User: The target is DNA polymerase III subunit chi from Sphingomonadales.

Target sequence: MRVDFYQLSRDPAESALALIAGKVAENGERLLVVSGDLAQRQRICQALWSAGPESFLANGFAGEGNEDRQPILLSDAPDPVNGARFMAIADGQWREGERAFTRTFFLFDDTTLQHARDTWRMLRTRDGVEHHYWKQEGGRWVQAG

Starting minibinder: MKDSDKFRVAIISEDGKGKVKTEPKTVTLKELKELVKQGLDLQVAKLDKNGKPKYKIKVFNAKKKGKFTLDDVKKKLEEAKNQ

Modelled complex:
Amino acid sequence: MRVDFYQLSRDPAESALALIAGKVAENGERLLVVSGDLAQRQRICQALWSAGPESFLANGFAGEGNEDRQPILLSDAPDPVNGARFMAIADGQWREGERAFTRTFFLFDDTTLQHARDTWRMLRTRDGVEHHYWKQEGGRWVQAG
Amino acid sequence: MKDSDKFRVAIISEDGKGKVKTEPKTVTLKELKELVKQGLDLQVAKLDKNGKPKYKIKVFNAKKKGKFTLDDVKKKLEEAKNQ
């Protein structure tokens, strides 16, 4: 299992998610996006549909039907009903599904920084977990650990 | 829906290996009608006068025998507007 920690600075989570979701989609993979905040899920939905004139990332909400057919599923739970092997956590609250994801993108900000540090320490104690840390510098995501 | 309306669509397909492909397109009402007739898996957003997506819906026809029509798309768009 791989976990990438993305420290949000001035950009909102939905901007980073649009980039992440775009790369996952380019590889033909499905994505599960998790946030407990309905307003955030709605902003993410709009950001994915409005990412640019040639970027239109199809997505749907858990609970709206056809969940299993969504390339990108927006949910409040780490349940990959769409068959996603990739998860993005948008609200800085660490979650695990019943099965390990191939890769989890864990987005956090200043308000969730301590929880992210605690999660990092917890993951270090697990066998078979690879974790990486990314910061945004000069408008680019740079690996910092 | 009017002939002058523009729509952003995402055409969703899978290859034989289970990889998902999403193809974005901006279309007129006439072109949208043709896409719906083909029974493609679609997500559709009506664009406002500034080209911004409004009232998004999901249309999935490919795995079910085609009862999804342009009138169904219109109904779904109106329902999404009222949410």

Advisor: Every structure and binding outcome here is computed, and none is measured.

User: With the starting design as the reference, determine whether binding rises after K56R and K58P.

Advisor: No, predicted binding stays flat. In the binder's fourth strand, Arg56 keeps the lysine's packing against target Trp49 and adds a hydrogen bond to the target's Asn59 backbone and a salt bridge to its Glu64. Binder Pro58, however, gives up Lys58's contacts with target Gly60 and Glu64. The gains and losses may cancel.

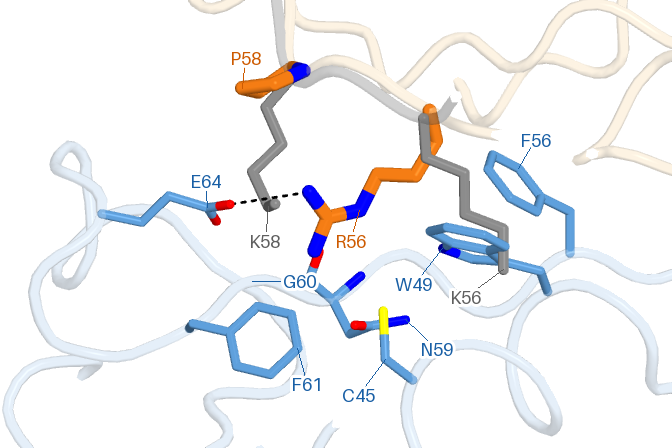
K56R and K58P near target Trp49, Asn59 and Glu64, with old side chains gray, new ones orange and target residues blue. Each close-up shows one of several predicted models, with close polar atoms joined by dashes; the description keeps to bonds found in a majority of the models.

User: I only have budget for candidates that improve binding. Does K19E with I57L qualify?

Advisor: It doesn't; predicted binding goes down. Binder Lys19, in the second strand, pairs with target Glu29. Glutamate removes that salt bridge and puts an acid near an acid, a likely cause of the drop. Binder residue 57 only grazes target Trp49 either way.

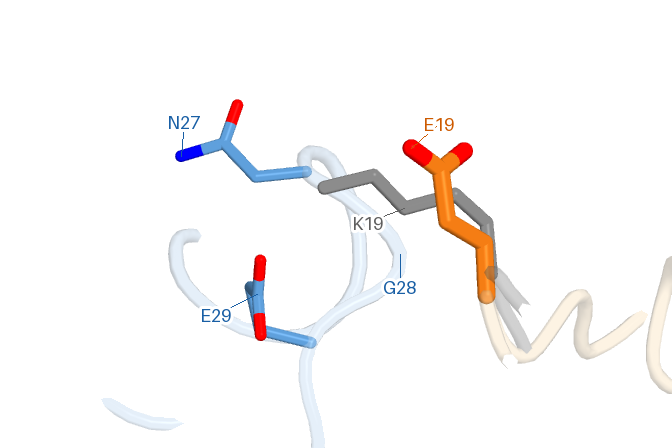
K19E beside target Asn27, Gly28 and Glu29.

User: After T22Q and K56Y, how well does this binder bind?

Advisor: About as well as before, by the prediction. In the binder's second strand, Gln22 turns threonine's faint contacts into packing against target Ala58 and Pro71, plus a hydrogen bond to the Ala58 backbone. Binder Tyr56 rests on target Trp49, as lysine does. The added contacts bring no evident benefit.

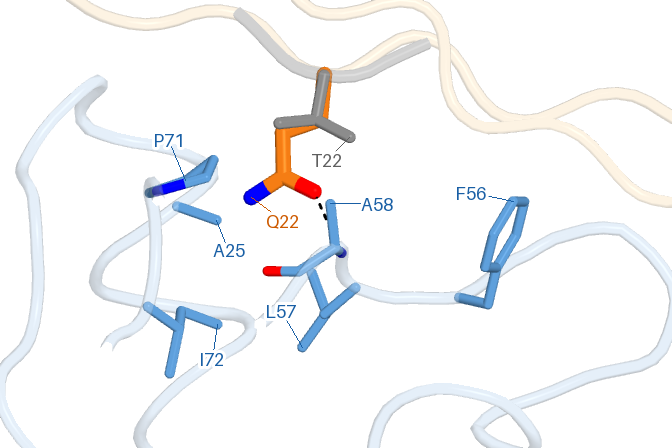
T22Q near target Phe56, Ala58 and Pro71.

User: Is R8E with Q43H expected to be affinity-enhancing or affinity-reducing?

Advisor: Expected to be strongly reducing. In the reference, first-strand Arg8 lies against target Phe56, while third-strand Gln43 hydrogen-bonds to the target's Asn59 backbone and Gln70. The candidate cannot be placed reliably on the target, so its contacts are unknown and neither change can be singled out.

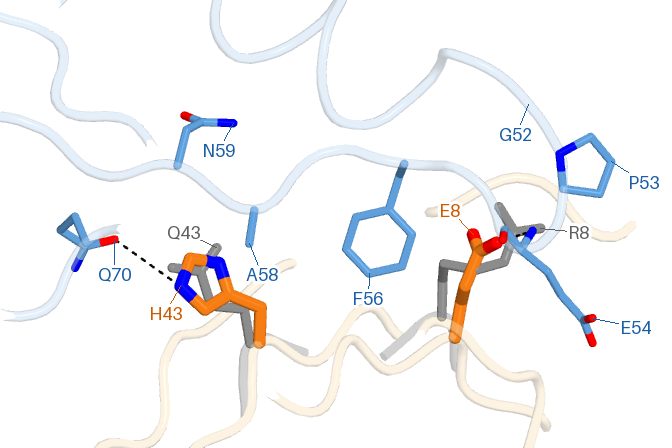
R8E and Q43H with target Pro53, Glu54, Phe56, Asn59 and Gln70.

User: Would the candidate with K56R and A62V bind better or worse than the reference?

Advisor: Better, as modelled. Binder Arg56 keeps the contact with target Trp49 and adds hydrogen bonds to the backbone and side chain of target Asn59. The binder's Pro53 also settles against target Trp49 and Ser50, and its Arg8 against the target's own Pro53. Binder loop residue 62 only brushes target Arg69 before and after, so arginine seems the likelier contributor, though it isn't tested alone. Both changes enter the reference.

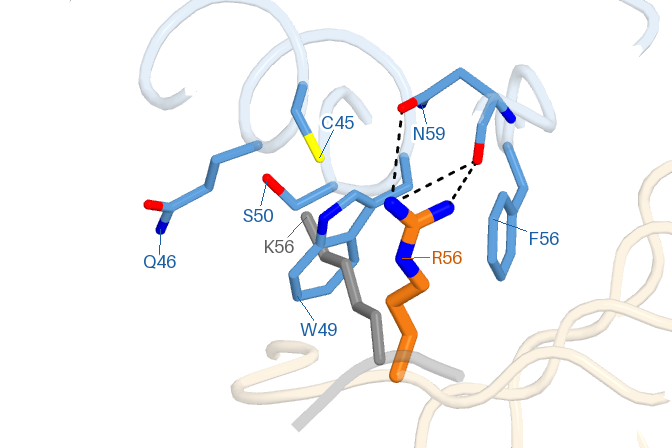
K56R near target Trp49, Ser50 and Asn59.

User: Can you tell me how binding shifts, if at all, with T26F and R56S?

Advisor: It doesn't shift in the prediction. Binder Ser56 still meets target Trp49 but loses the bonds to Asn59, and second-strand residue 26 stays at the fringe of target Pro53. Binder Ala45 gains contact with target Phe56, which may compensate. The arginine's hydrogen bonds appear dispensable in this combination.

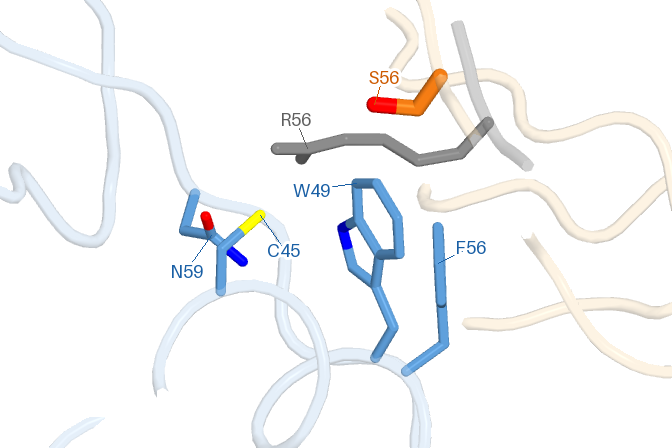
R56S near target Trp49, Phe56 and Asn59.

User: Determine whether binding rises after V9K and Y55S.

Advisor: No, it is predicted to fall. Binder residue 9 skims target Phe56 either way, and binder residue 55 loses only a faint touch on target Trp49. Elsewhere, the backbone bond from binder Gly18 to target Arg30 disappears. Replacing two largely hydrophobic strand residues may disturb the binder's fold, but their own contacts explain little.

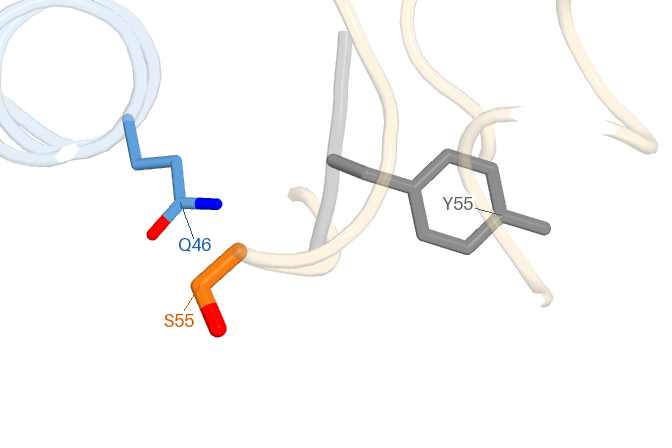
Y55S near target Gln46, with the old binder laid onto the new pose.

User: Does G18S with D41I qualify for my improvements-only budget?

Advisor: It doesn't; computed binding goes down sharply. The binder loses Gly18's backbone hydrogen bond to target Arg30 and loop residue Asp41's salt bridge to target Arg69, and neither replacement holds a lasting contact. Binder Glu14 also parts from target Arg30, and binder Ile12 from target Ala58 and Pro71. Loosening the hold on both arginines plausibly accounts for the large drop.

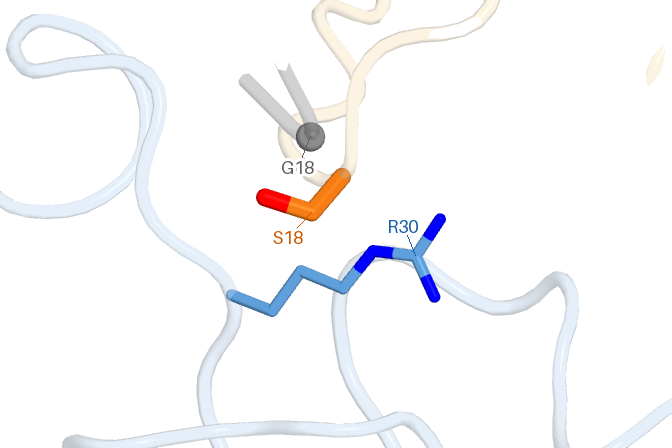
G18S beside target Arg30.

User: After R56Y and V62F, how well does it bind?

Advisor: Less well than before, the prediction suggests. Binder Tyr56 spreads over target Cys45, Gln46 and Trp49 but lacks arginine's bonds to Asn59, while binder Phe62 gains packing against target Asn66 and Arg69. Binder Pro53 leaves target Trp49. Since the serine candidate tolerates losing the same bonds, the added bulk may be the problem.

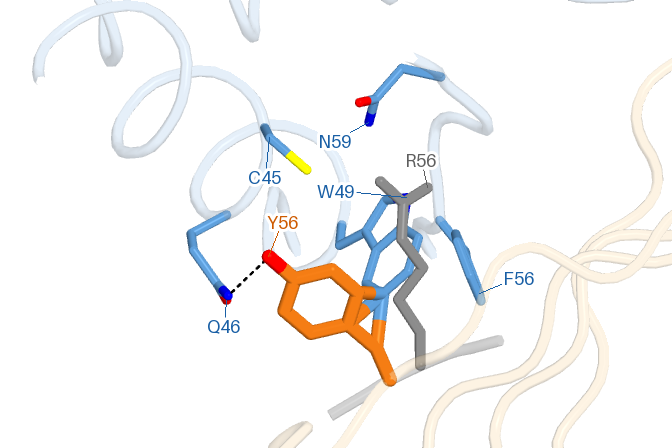
R56Y among target Cys45, Gln46, Trp49 and Asn59.

User: Should Q43I with R56H enhance or reduce affinity?

Advisor: It is expected to reduce it greatly. No dependable bound arrangement emerges. In the reference, both binder positions hydrogen-bond to the backbone of target Asn59. Isoleucine's side chain cannot do that and histidine is shorter than arginine, so the pair may remove an anchor.

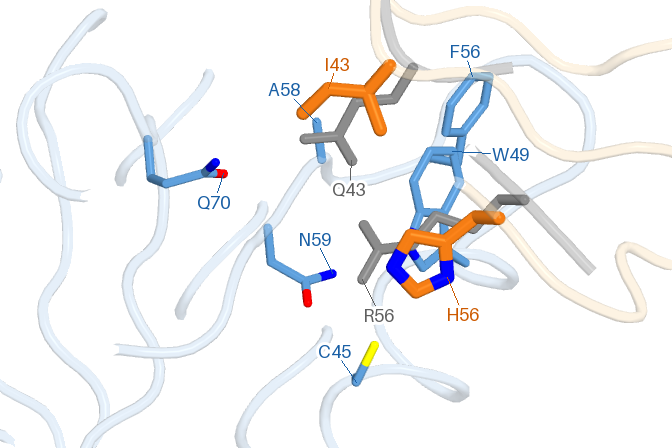
Q43I and R56H with target Trp49, Asn59 and Gln70.

User: Would R56K with K58P bind better or worse than the reference?

Advisor: Worse, as predicted. Binder Lys56 lies against target Cys45, Trp49 and Phe61 without bonding to Asn59, and binder Pro58 forfeits the salt bridge to target Glu64. Binder Phe60 also slips off target Asn66 and Arg69. Proline may distort the strand, and unlike in the first candidate, no arginine takes over the salt bridge.

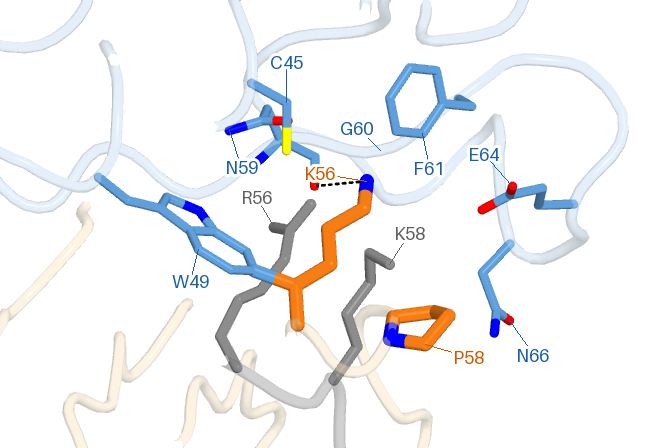
R56K and K58P near target Trp49, Asn59, Phe61 and Glu64.

User: How does binding shift, if at all, with A45L and K54R?

Advisor: It shifts downward in the model. In the binder's third strand, Leu45 reaches target Phe56 as well as alanine's partner, Trp49, while binder Arg54 loses lysine's slight touch on that tryptophan. Packing fades between binder Pro53 and target Ser50, and between binder Arg56 and target Asn59. Leucine may be wedging its neighbors away.

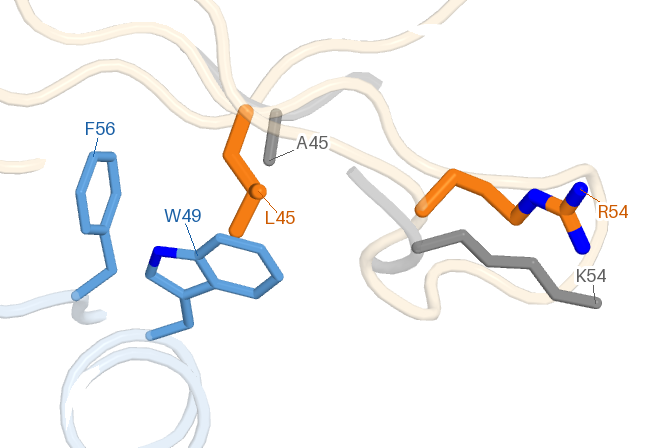
A45L and K54R with target Trp49 and Phe56.

User: Determine whether binding rises after Q43H and R56Y.

Advisor: No, predicted binding falls steeply. Binder His43 still sits against target Phe56 and Ala58 but loses glutamine's hydrogen bonds to the target's Asn59 backbone and Gln70. Binder Tyr56 retains the Trp49 contact and a bond to that backbone. Tyrosine appears in earlier candidates with less or no damage, which points toward the change at 43.

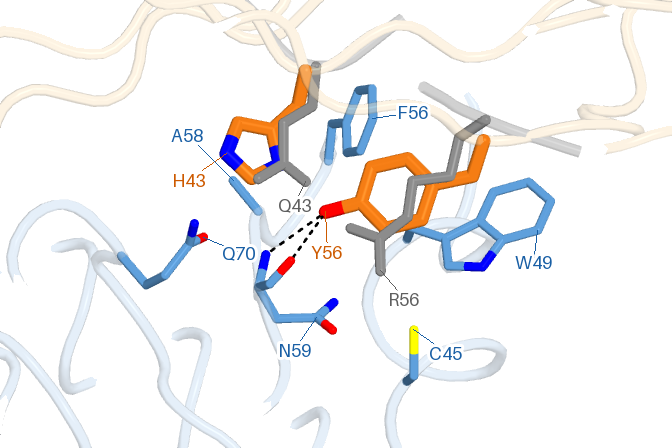
Q43H and R56Y near target Trp49, Phe56, Asn59 and Gln70.

User: On the same budget, does Q43F with R56Y qualify?

Advisor: It doesn't; modelled binding goes far down. Binder Phe43 covers target Phe56, Ala58, Asn59 and Gln70, but its ring cannot supply glutamine's hydrogen bonds. Binder Tyr56 meets target Cys45 and Trp49 without bonding to Asn59, and binder Lys58 loses target Glu64. Packing seems a poor substitute for the amide at 43.

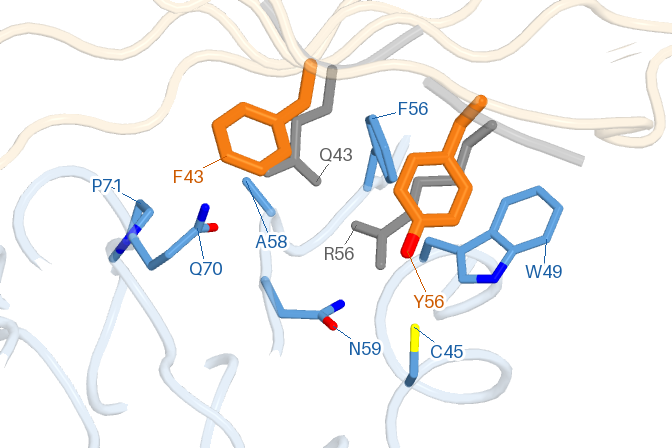
Q43F and R56Y near target Trp49, Ala58, Asn59 and Gln70.

User: After F60M and K64R, how well does it bind?

Advisor: Probably less well, going by the prediction. Binder loop residue Phe60 lies across target Asn66, Arg69 and Gln70, and methionine keeps only the first two. Binder Arg64 no longer sits near the like charge of target Arg69 as lysine does, yet any relief is insufficient. A flat ring may fit this patch better than a flexible chain.

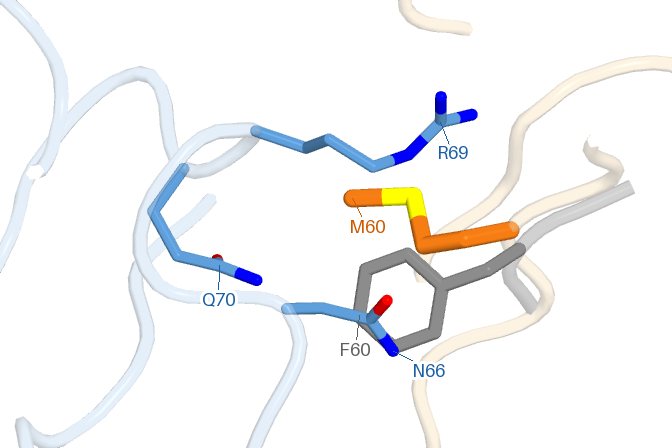
F60M against target Asn66, Arg69 and Gln70.

User: Is A45M with F60Y expected to enhance or reduce affinity?

Advisor: Expected to reduce it. Binder Tyr60 keeps target Asn66 and Arg69 and trades packing on Gln70 for a hydrogen bond. Binder Met45 adds target Phe56 to its Trp49 contact, but binder Pro53 lifts off target Trp49 and Ser50. This echoes the leucine candidate and suggests crowding at 45, though tyrosine may share the blame.

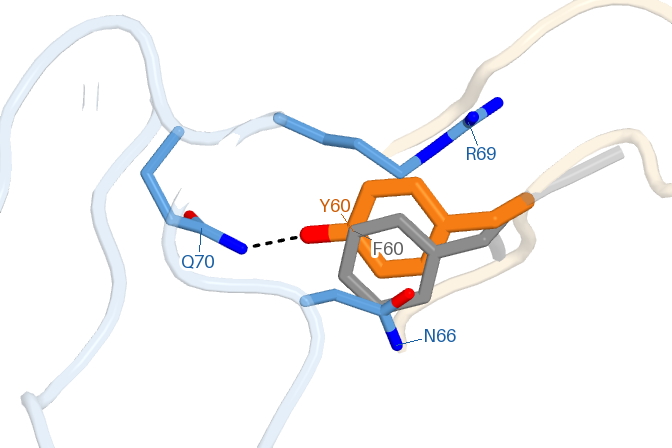
F60Y against target Asn66, Arg69 and Gln70.

User: Would L42F with K54Q bind better or worse than the reference?

Advisor: Better, according to the prediction. The binder's third-strand residue 42 has no consistent target contact in either form, and its fourth-strand residue 54 still only grazes target Trp49. Binder Val20 gains packing against target Glu29, but the contacts don't really explain the improvement. Both changes join the reference.

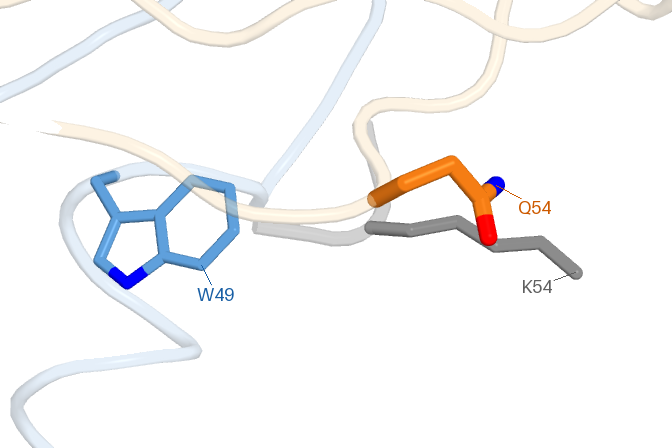
K54Q near target Trp49.

User: Can you tell me how binding shifts, if at all, with P24V and N61Q?

Advisor: It is predicted to shift downward. The binder's second-strand residue 24 moves from target Ser55 to Phe56, and its previously unengaged loop residue 61 gains a backbone hydrogen bond to target Arg69. Meanwhile, binder Lys19 nears the like charge of target Arg85, binder Val20 leaves target Glu29, and binder Arg56 loses its bond to the target's Asn59 side chain. These indirect costs may outweigh the new bond.

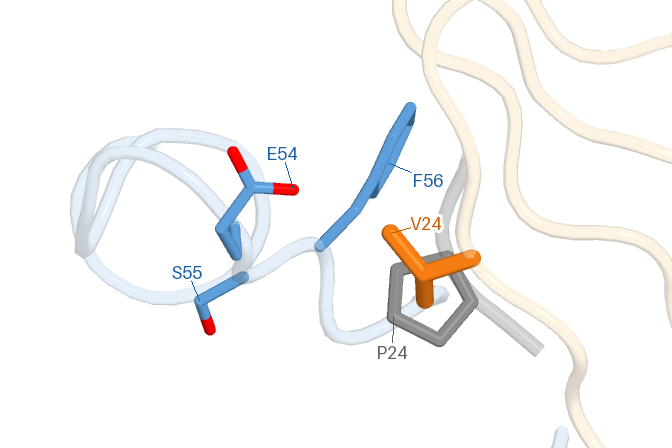
P24V near target Glu54, Ser55 and Phe56.

User: Which design comes out best overall?

Advisor: The one carrying L42F, K54Q, K56R and A62V. It is predicted to bind far better than the start, with a confidently modelled interface.

Final sequence: MKDSDKFRVAIISEDGKGKVKTEPKTVTLKELKELVKQGLDFQVAKLDKNGKPQYRIKVFNVKKKGKFTLDDVKKKLEEAKNQ

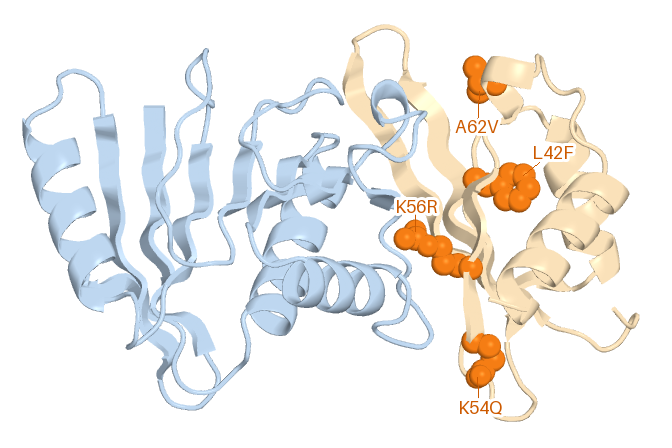
The final complex, with the target pale blue, the binder pale orange and the L42F, K54Q, K56R and A62V side chains as orange spheres.

User: What does this target want from a binder?

Advisor: The predictions favor glutamine at binder position 43, bonding to the target's Asn59 backbone and Gln70. Every candidate replacing it fares far worse, although each carries a second change. Target Trp49 is well covered by the binder's small Ala45, Pro53 and Arg56. That arginine also bonds to target Asn59, though serine is tolerated alongside T26F.

Around this center, binder Arg8 and Ala10 cover target Phe56, hydrophobic binder Ile12 and Val20 meet target Pro71, and Val20 pairs backbones with target Gly28. The ring of binder Phe60 spans target Asn66, Arg69 and Gln70. Complementary charges complete the fit: the binder's acidic Glu14 and Asp41 face target Arg30 and Arg69, and its Lys19, Lys58 and Lys63 face target Glu29, Glu64 and Asp68.

As far as paired changes can show, the predictions favor keeping binder Gly18, Phe42, Gln54 and Val62, and avoiding bulk at 45, charge reversal at 8 or 19, loss of the acid at 41, and polar replacements for Val9 and Tyr55. They give little reason to add contacts that displace existing ones.